Q: A methionine sits among charged residues on a helix of the target, the Ner winged helix-turn-helix DNA-binding domain-containing protein from Hydrocarboniphaga effusa. What suits such a site?

The target is: MLLICAYSESHSFHHDTMRPAREQHERIKMRLRLAGSSLAAVARELGVAATTVTTVSQGARRSRRIEAGIAAKLGVGPAELWPERYSAPESTPRRHGGGP

The starting 85-residue minibinder is: SPQFIVDEPGFQFALDLSEEGGEWYLLIVAEGREYFARVSELPPRARRIAEEAIDRALKAGSEREALRIAREAMKKVFEILEALQ

Computed backbone of the complex, before any changes:
């Protein structure tokens, strides 16, 4: 079956301001569920603790490796999931970061 | 944690109770669109449909019946959200 999709549009319905990191964390969990996966499954695949992956998803910790693992499972690049984590606020000291 | 997930051709959704916040969330993927929402923040008609479906699905006598209830409701919610766009 071919799904014709001229555009991918994402819409969020929140009247009360939920912190963007919390909203994205919940969205990631649900997208992983639709893909037949979970943060726990990503943790097993990467060989790290499940709580570490959850913490990275929530934005309380950063890890390029874990962020890439989550994004790859969802078929996108990490900058798509977390634009604010991958923006250059001023002059970014170059530490080699992986892209998608 | 309770959840209802359906993956059928052209219509996918997840309806889930978040352990961190105690709120129900939905994600609907259909027709090249993705709707993500906290159920309590949906437009009033869609919210009532989703909340009623959650209550009925939690009380269903089987997972198959629960998923049928949830699927039917999420299609109605999708139609309502599409009409608002």

A: Every effect on binding described here, like every structure, is computed rather than measured. The binder lays its sheet against that methionine, target Met30. Each trial mutates the best binder so far, called the parent, and is compared with it.

Q: What does Gln3Asp + Tyr25Arg + Phe36Glu do?

A: Predicted affinity is far lower, and no reliable pose emerges. In the parent, Gln3 hydrogen-bonds to target Arg33, Tyr25 covers target Met18, Glu26 and Met30, and Phe36 rests against target His14, Glu23, Glu26 and Arg27. Replacing both rings with charges probably sacrifices that packing.

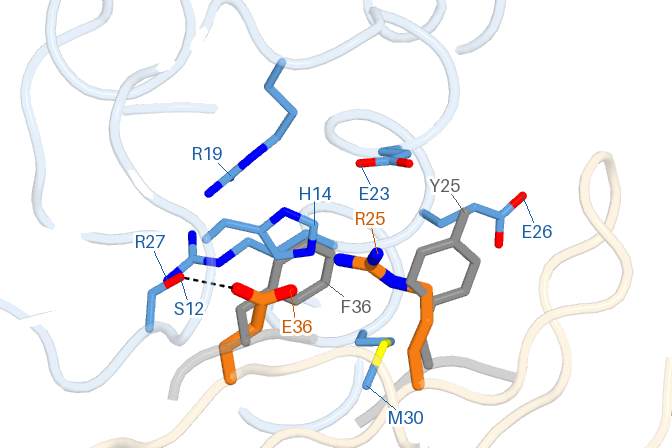
Phe36Glu and Tyr25Arg near target Glu26, Arg27 and Met30, with old side chains gray, new ones orange and target residues blue. These views use one predicted model apiece and draw its polar contacts as dashes; the text counts only contacts that most of the models share.

Q: And Asp16Pro + Glu41Ser?

A: It ranks lower. Asp16 touches target Met30 and forms a salt bridge with Arg33, whereas proline meets target Tyr7 in a shifted pose. Loop residue 41 loses target His14 and His15. Proline lacks a backbone NH and may disturb the second strand.

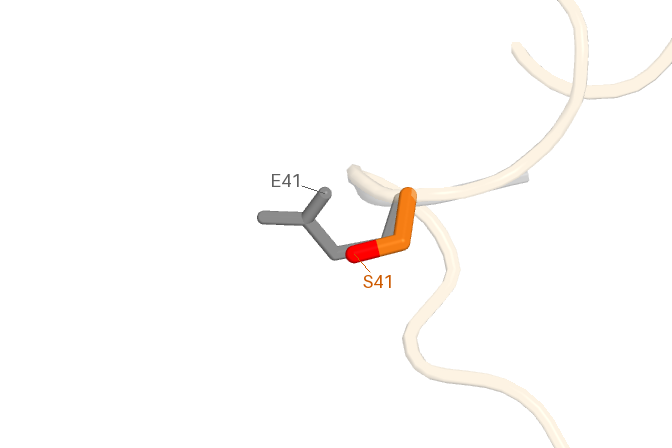
Glu41Ser, with the old binder overlaid on the new pose.

Q: How does Phe36His + Leu81Val fare?

A: Predicted affinity decreases. The smaller, more polar histidine keeps only target Arg27, losing the backbone hydrogen bonds to target His11 and Phe13. On the binder's second helix, valine loses leucine's contact with target Phe13. The pose also shifts.

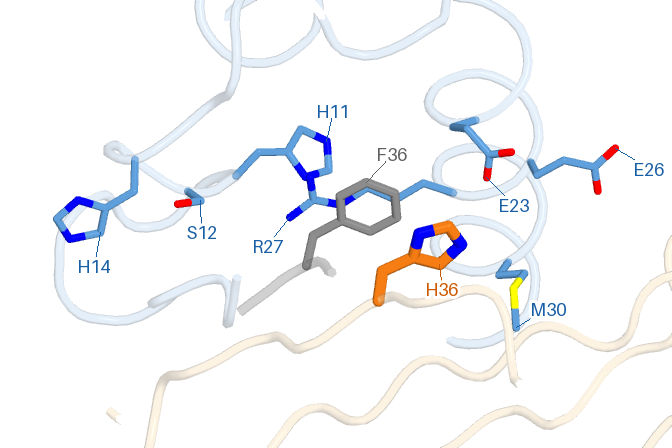
Phe36His beside target His14, Glu23, Glu26 and Arg27.

Q: What about Arg33Tyr + Glu34Gln + Phe36Trp, all on the fourth strand?

A: It ranks far lower, with no dependable placement. Binder Arg33 only grazes the target, but Glu34 pairs with the backbone of target Glu9 and His11 and forms a salt bridge with target Arg27. Neutralizing it may hurt, as may enlarging residue 36.

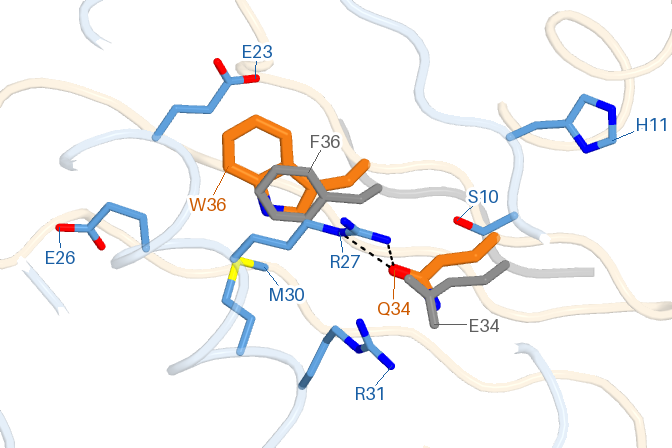
Phe36Trp and Glu34Gln near target His11, Arg27 and Arg31.

Q: And Leu15Met + Phe36Tyr?

A: The pair is predicted to diminish binding, and its pose is uncertain. Leu15 hardly reaches target Met30, so suspicion falls on the hydroxyl added to the well-packed ring, though neither mutation is tested alone.

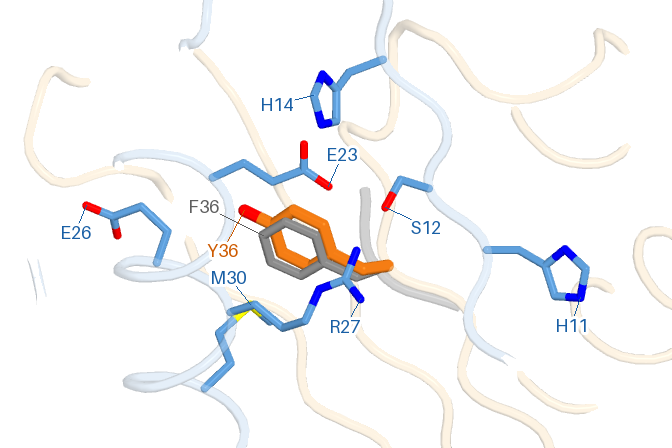
Phe36Tyr among target His14, Glu23, Glu26 and Arg27.

Q: What happens with Glu34Thr + Phe36Tyr?

A: Predicted affinity decreases sharply, again without a trustworthy pose. Threonine is short and neutral, unable to replace the salt bridge to target Arg27. That may explain why this pairing fares worse than the previous one.

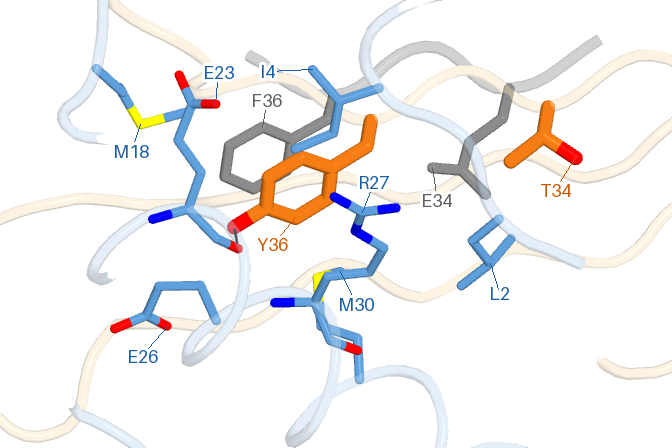
Phe36Tyr and Glu34Thr near target Glu23, Glu26 and Arg27.

Q: How about Asp16Phe + Gly32Phe + Phe36Ile?

A: It ranks far lower, and its contacts cannot be assigned reliably. It removes the charge paired with target Arg33, adds bulk to a loop skimming target Tyr7, Ser8 and Glu9, and replaces a flat ring with a branched chain. Any of these could contribute.

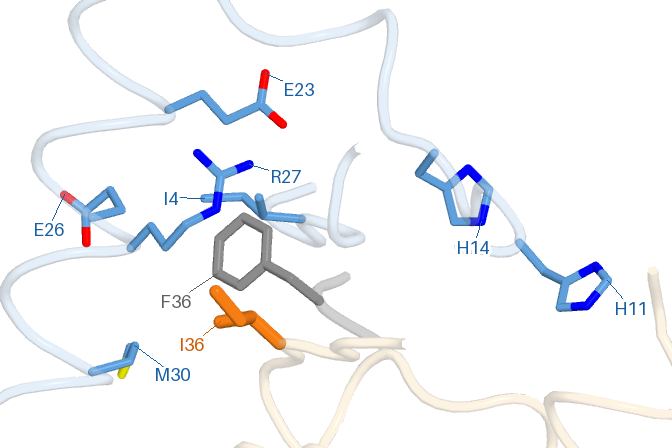
Phe36Ile beside target Glu23, Glu26, Arg27 and Met30.

Q: And Asp7Arg + Asp16Ser?

A: Predicted affinity is higher, and this becomes the parent. On the first strand, Arg7 lies against target Leu34, which aspartate scarcely reaches. Ser16 gives up the salt bridge to target Arg33, while binder Arg38 gains one with target Glu23, despite nearing target Arg19. The gains apparently outweigh the losses, which include hydrogen bonds to target Ser10 and His15.

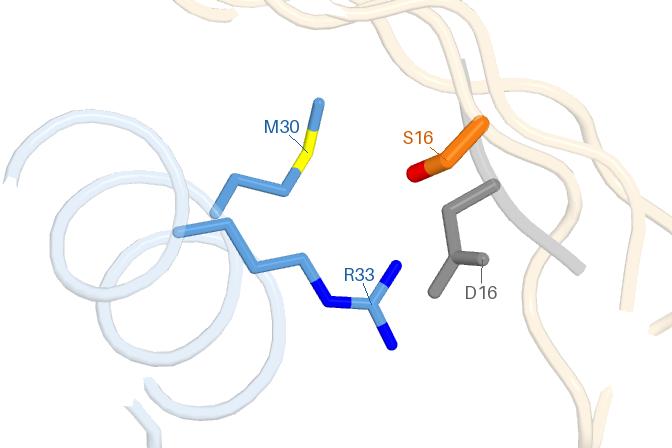
Asp16Ser beside target Met30 and Arg33.

Q: What does Arg7Lys + Ala14Leu + Gly21Thr do?

A: It is predicted to boost binding, and all three mutations carry forward. Lys7 keeps the contact with target Leu34 and adds a hydrogen bond to its backbone. On the second strand, Leu14 covers target Met30 and Arg33, where alanine meets Met30 and Leu34. Thr21 gives a loop position new contact with target Glu26. The pose shifts, and binder Glu20 gains hydrogen bonds to target His25 and Gln58. Fuller coverage of the helix plausibly helps, but no single mutation can be credited.

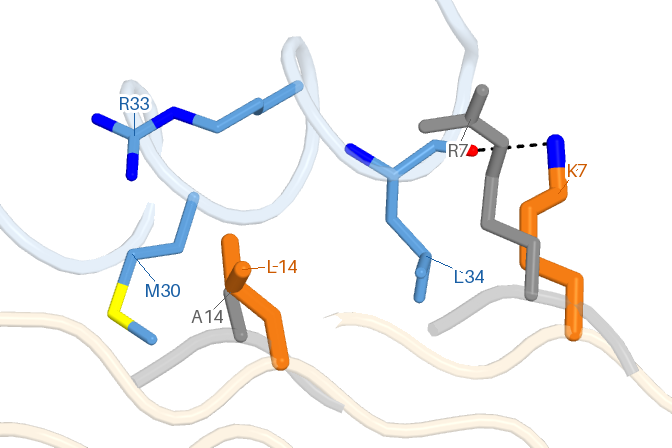
Arg7Lys and Ala14Leu near target Met30, Arg33 and Leu34.

Q: What about Lys7Leu + Glu34Asn + Gln85Asn?

A: Predicted affinity is far lower. Leucine still touches target Leu34, but its side chain cannot donate a hydrogen bond. The parent's Glu34 now bridges target Arg27 and Arg31, and asparagine holds neither in the shifted pose. Terminal residue 85 has little contact to lose.

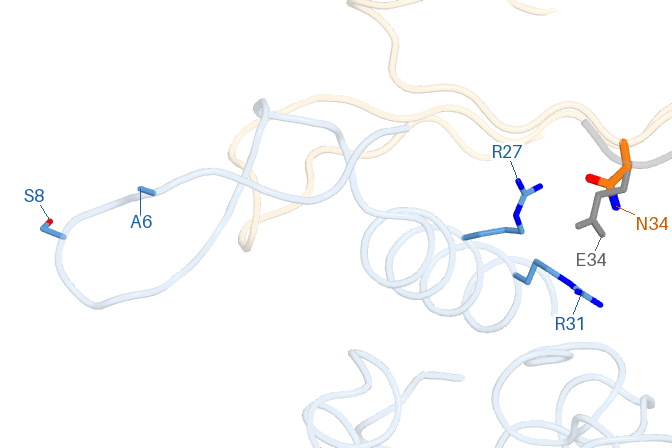
Glu34Asn near target Arg27 and Arg31.

Q: And Phe36Trp + Leu84Met?

A: It ranks lower. Tryptophan retains target Glu23, Glu26 and Arg27 but loses Met30 as the binder moves, suggesting that the larger ring fits less well. Residue 84 loses only a glancing contact with target Leu3.

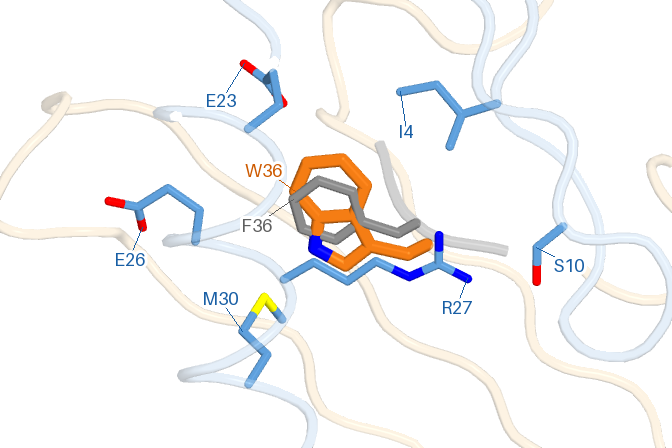
Phe36Trp among target Glu23, Glu26, Arg27 and Met30.

Q: How does Gln3Tyr + Leu27Ser + Glu34Tyr fare?

A: Predicted affinity decreases greatly. On the third strand, Leu27 nestles against target Met30, Arg31 and Leu34, a patch that small, polar serine hardly reaches. Both tyrosines make contact, but Tyr3 forfeits the hydrogen bond to target Arg33, and Tyr34 both salt bridges. Added rings apparently cannot make up the difference.

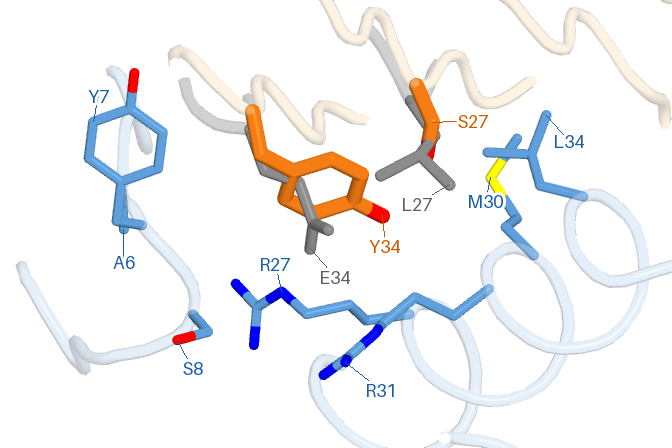
Glu34Tyr and Leu27Ser near target Arg27, Met30, Arg31 and Leu34.

Q: What happens with Leu42Tyr + Leu84Ile?

A: Predicted affinity is about the same, so the parent stays. Although the pose shifts, neither version of loop residue 42 steadily engages the target, and residue 84 loses only its faint touch on target Leu3.

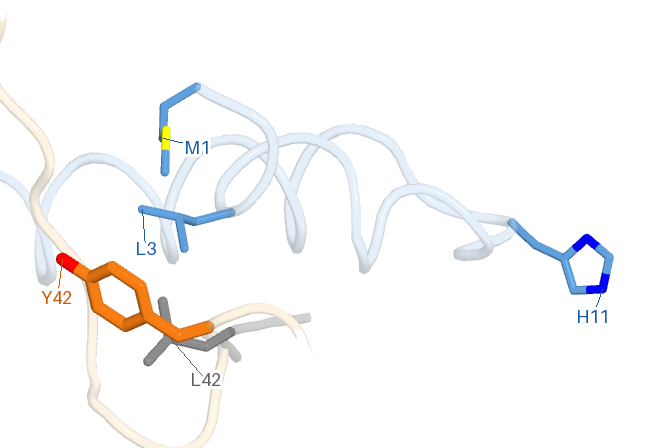
Leu42Tyr with target Met1, Leu3 and His11.

Q: And Glu34Trp + Tyr35Val?

A: The pair is predicted to diminish binding. In a changed pose, tryptophan leans on target Arg27 but offers no charge for either salt bridge. Valine loses tyrosine's packing against target Ile4 and Cys5, so both mutations may carry a cost.

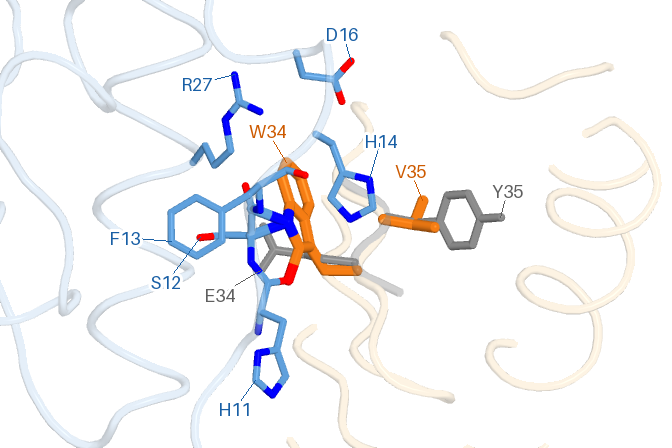
Glu34Trp and Tyr35Val near target Phe13 and Arg27, with the old binder overlaid on the new pose.

Q: How about Ile5Asn + Glu20His?

A: It ranks far lower. Polar asparagine gives up most of isoleucine's hydrophobic contact with target Leu34. Histidine removes a negative charge near target Glu26, but also the salt bridge to target Lys29 and hydrogen bonds to target His25 and Gln58. The binder shifts, and its Thr21 leaves target Glu26.

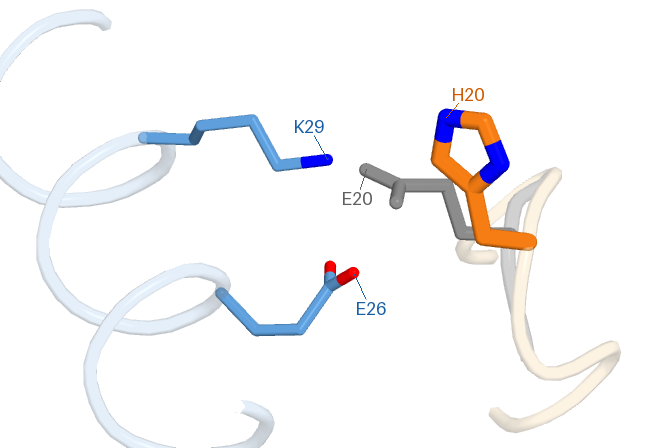
Glu20His near target Glu26 and Lys29, with the old binder overlaid on the new pose.

Q: What does Lys7Leu + Glu34Tyr + Ala37Gly do?

A: Predicted affinity is much lower. Leu7 loses the hydrogen bond and merely brushes target Leu34. Tyr34 meets target Ser10, His11 and Arg31 without salt bridges, while residue 37 stays marginal. The rearranged pose adds hydrophobic contacts elsewhere, seemingly too little compensation.

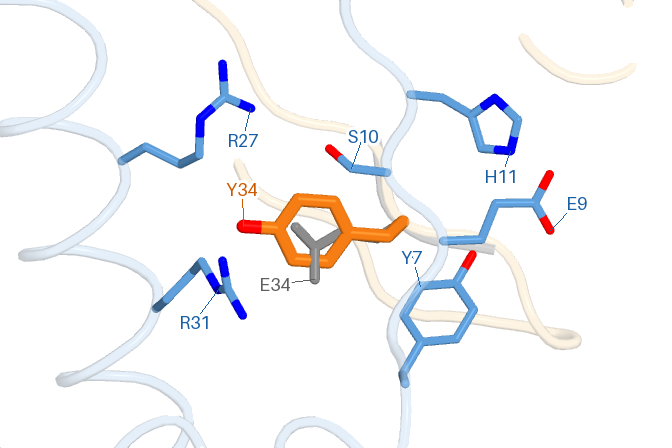
Glu34Tyr near target Ser10, His11, Arg27 and Arg31, with the old binder overlaid on the new pose.

Q: Which design ranks highest overall?

A: The one carrying Asp7Lys + Ala14Leu + Asp16Ser + Gly21Thr. Its predicted affinity is far higher than the start's, and its interface is modelled with confidence.

Its sequence is: SPQFIVKEPGFQFLLSLSEETGEWYLLIVAEGREYFARVSELPPRARRIAEEAIDRALKAGSEREALRIAREAMKKVFEILEALQ

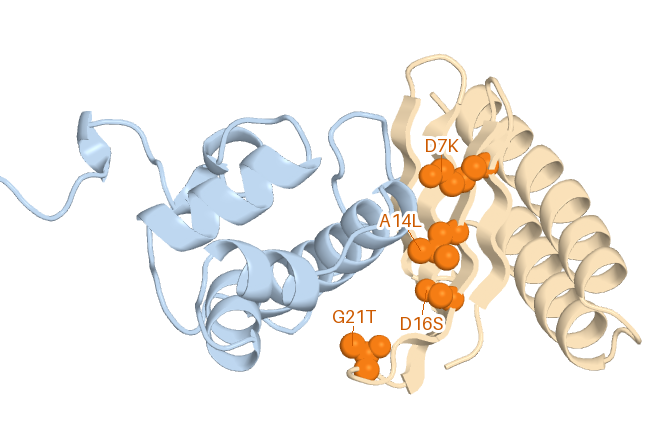
The final complex, with the target pale blue, the binder pale orange and side chains that differ from the start as orange spheres.

Q: So what does this target want from a binder?

A: The predictions favor hydrophobic cover over target Met30 and Leu34, supplied by binder Ile5, Leu14, Tyr25, Leu27 and Val29. They favor phenylalanine at binder position 36, where every design with a replacement ranks lower, even an aromatic one.

Around that core, they favor matched polar partners: Glu34 for target Arg27 and Arg31, Glu20 for target Lys29, His25 and Gln58, and a long hydrogen-bond donor such as Lys7 for the backbone of target Leu34. Binder Gln3 and Ser16 hydrogen-bond to target Arg33, and Thr21 rests on target Glu26.

Because the mutations come in groups, these individual roles are inferences. Still, the predictions argue against trading those glutamates for neutral or aromatic residues, making the hydrophobic patch polar, or putting proline in a contacting strand.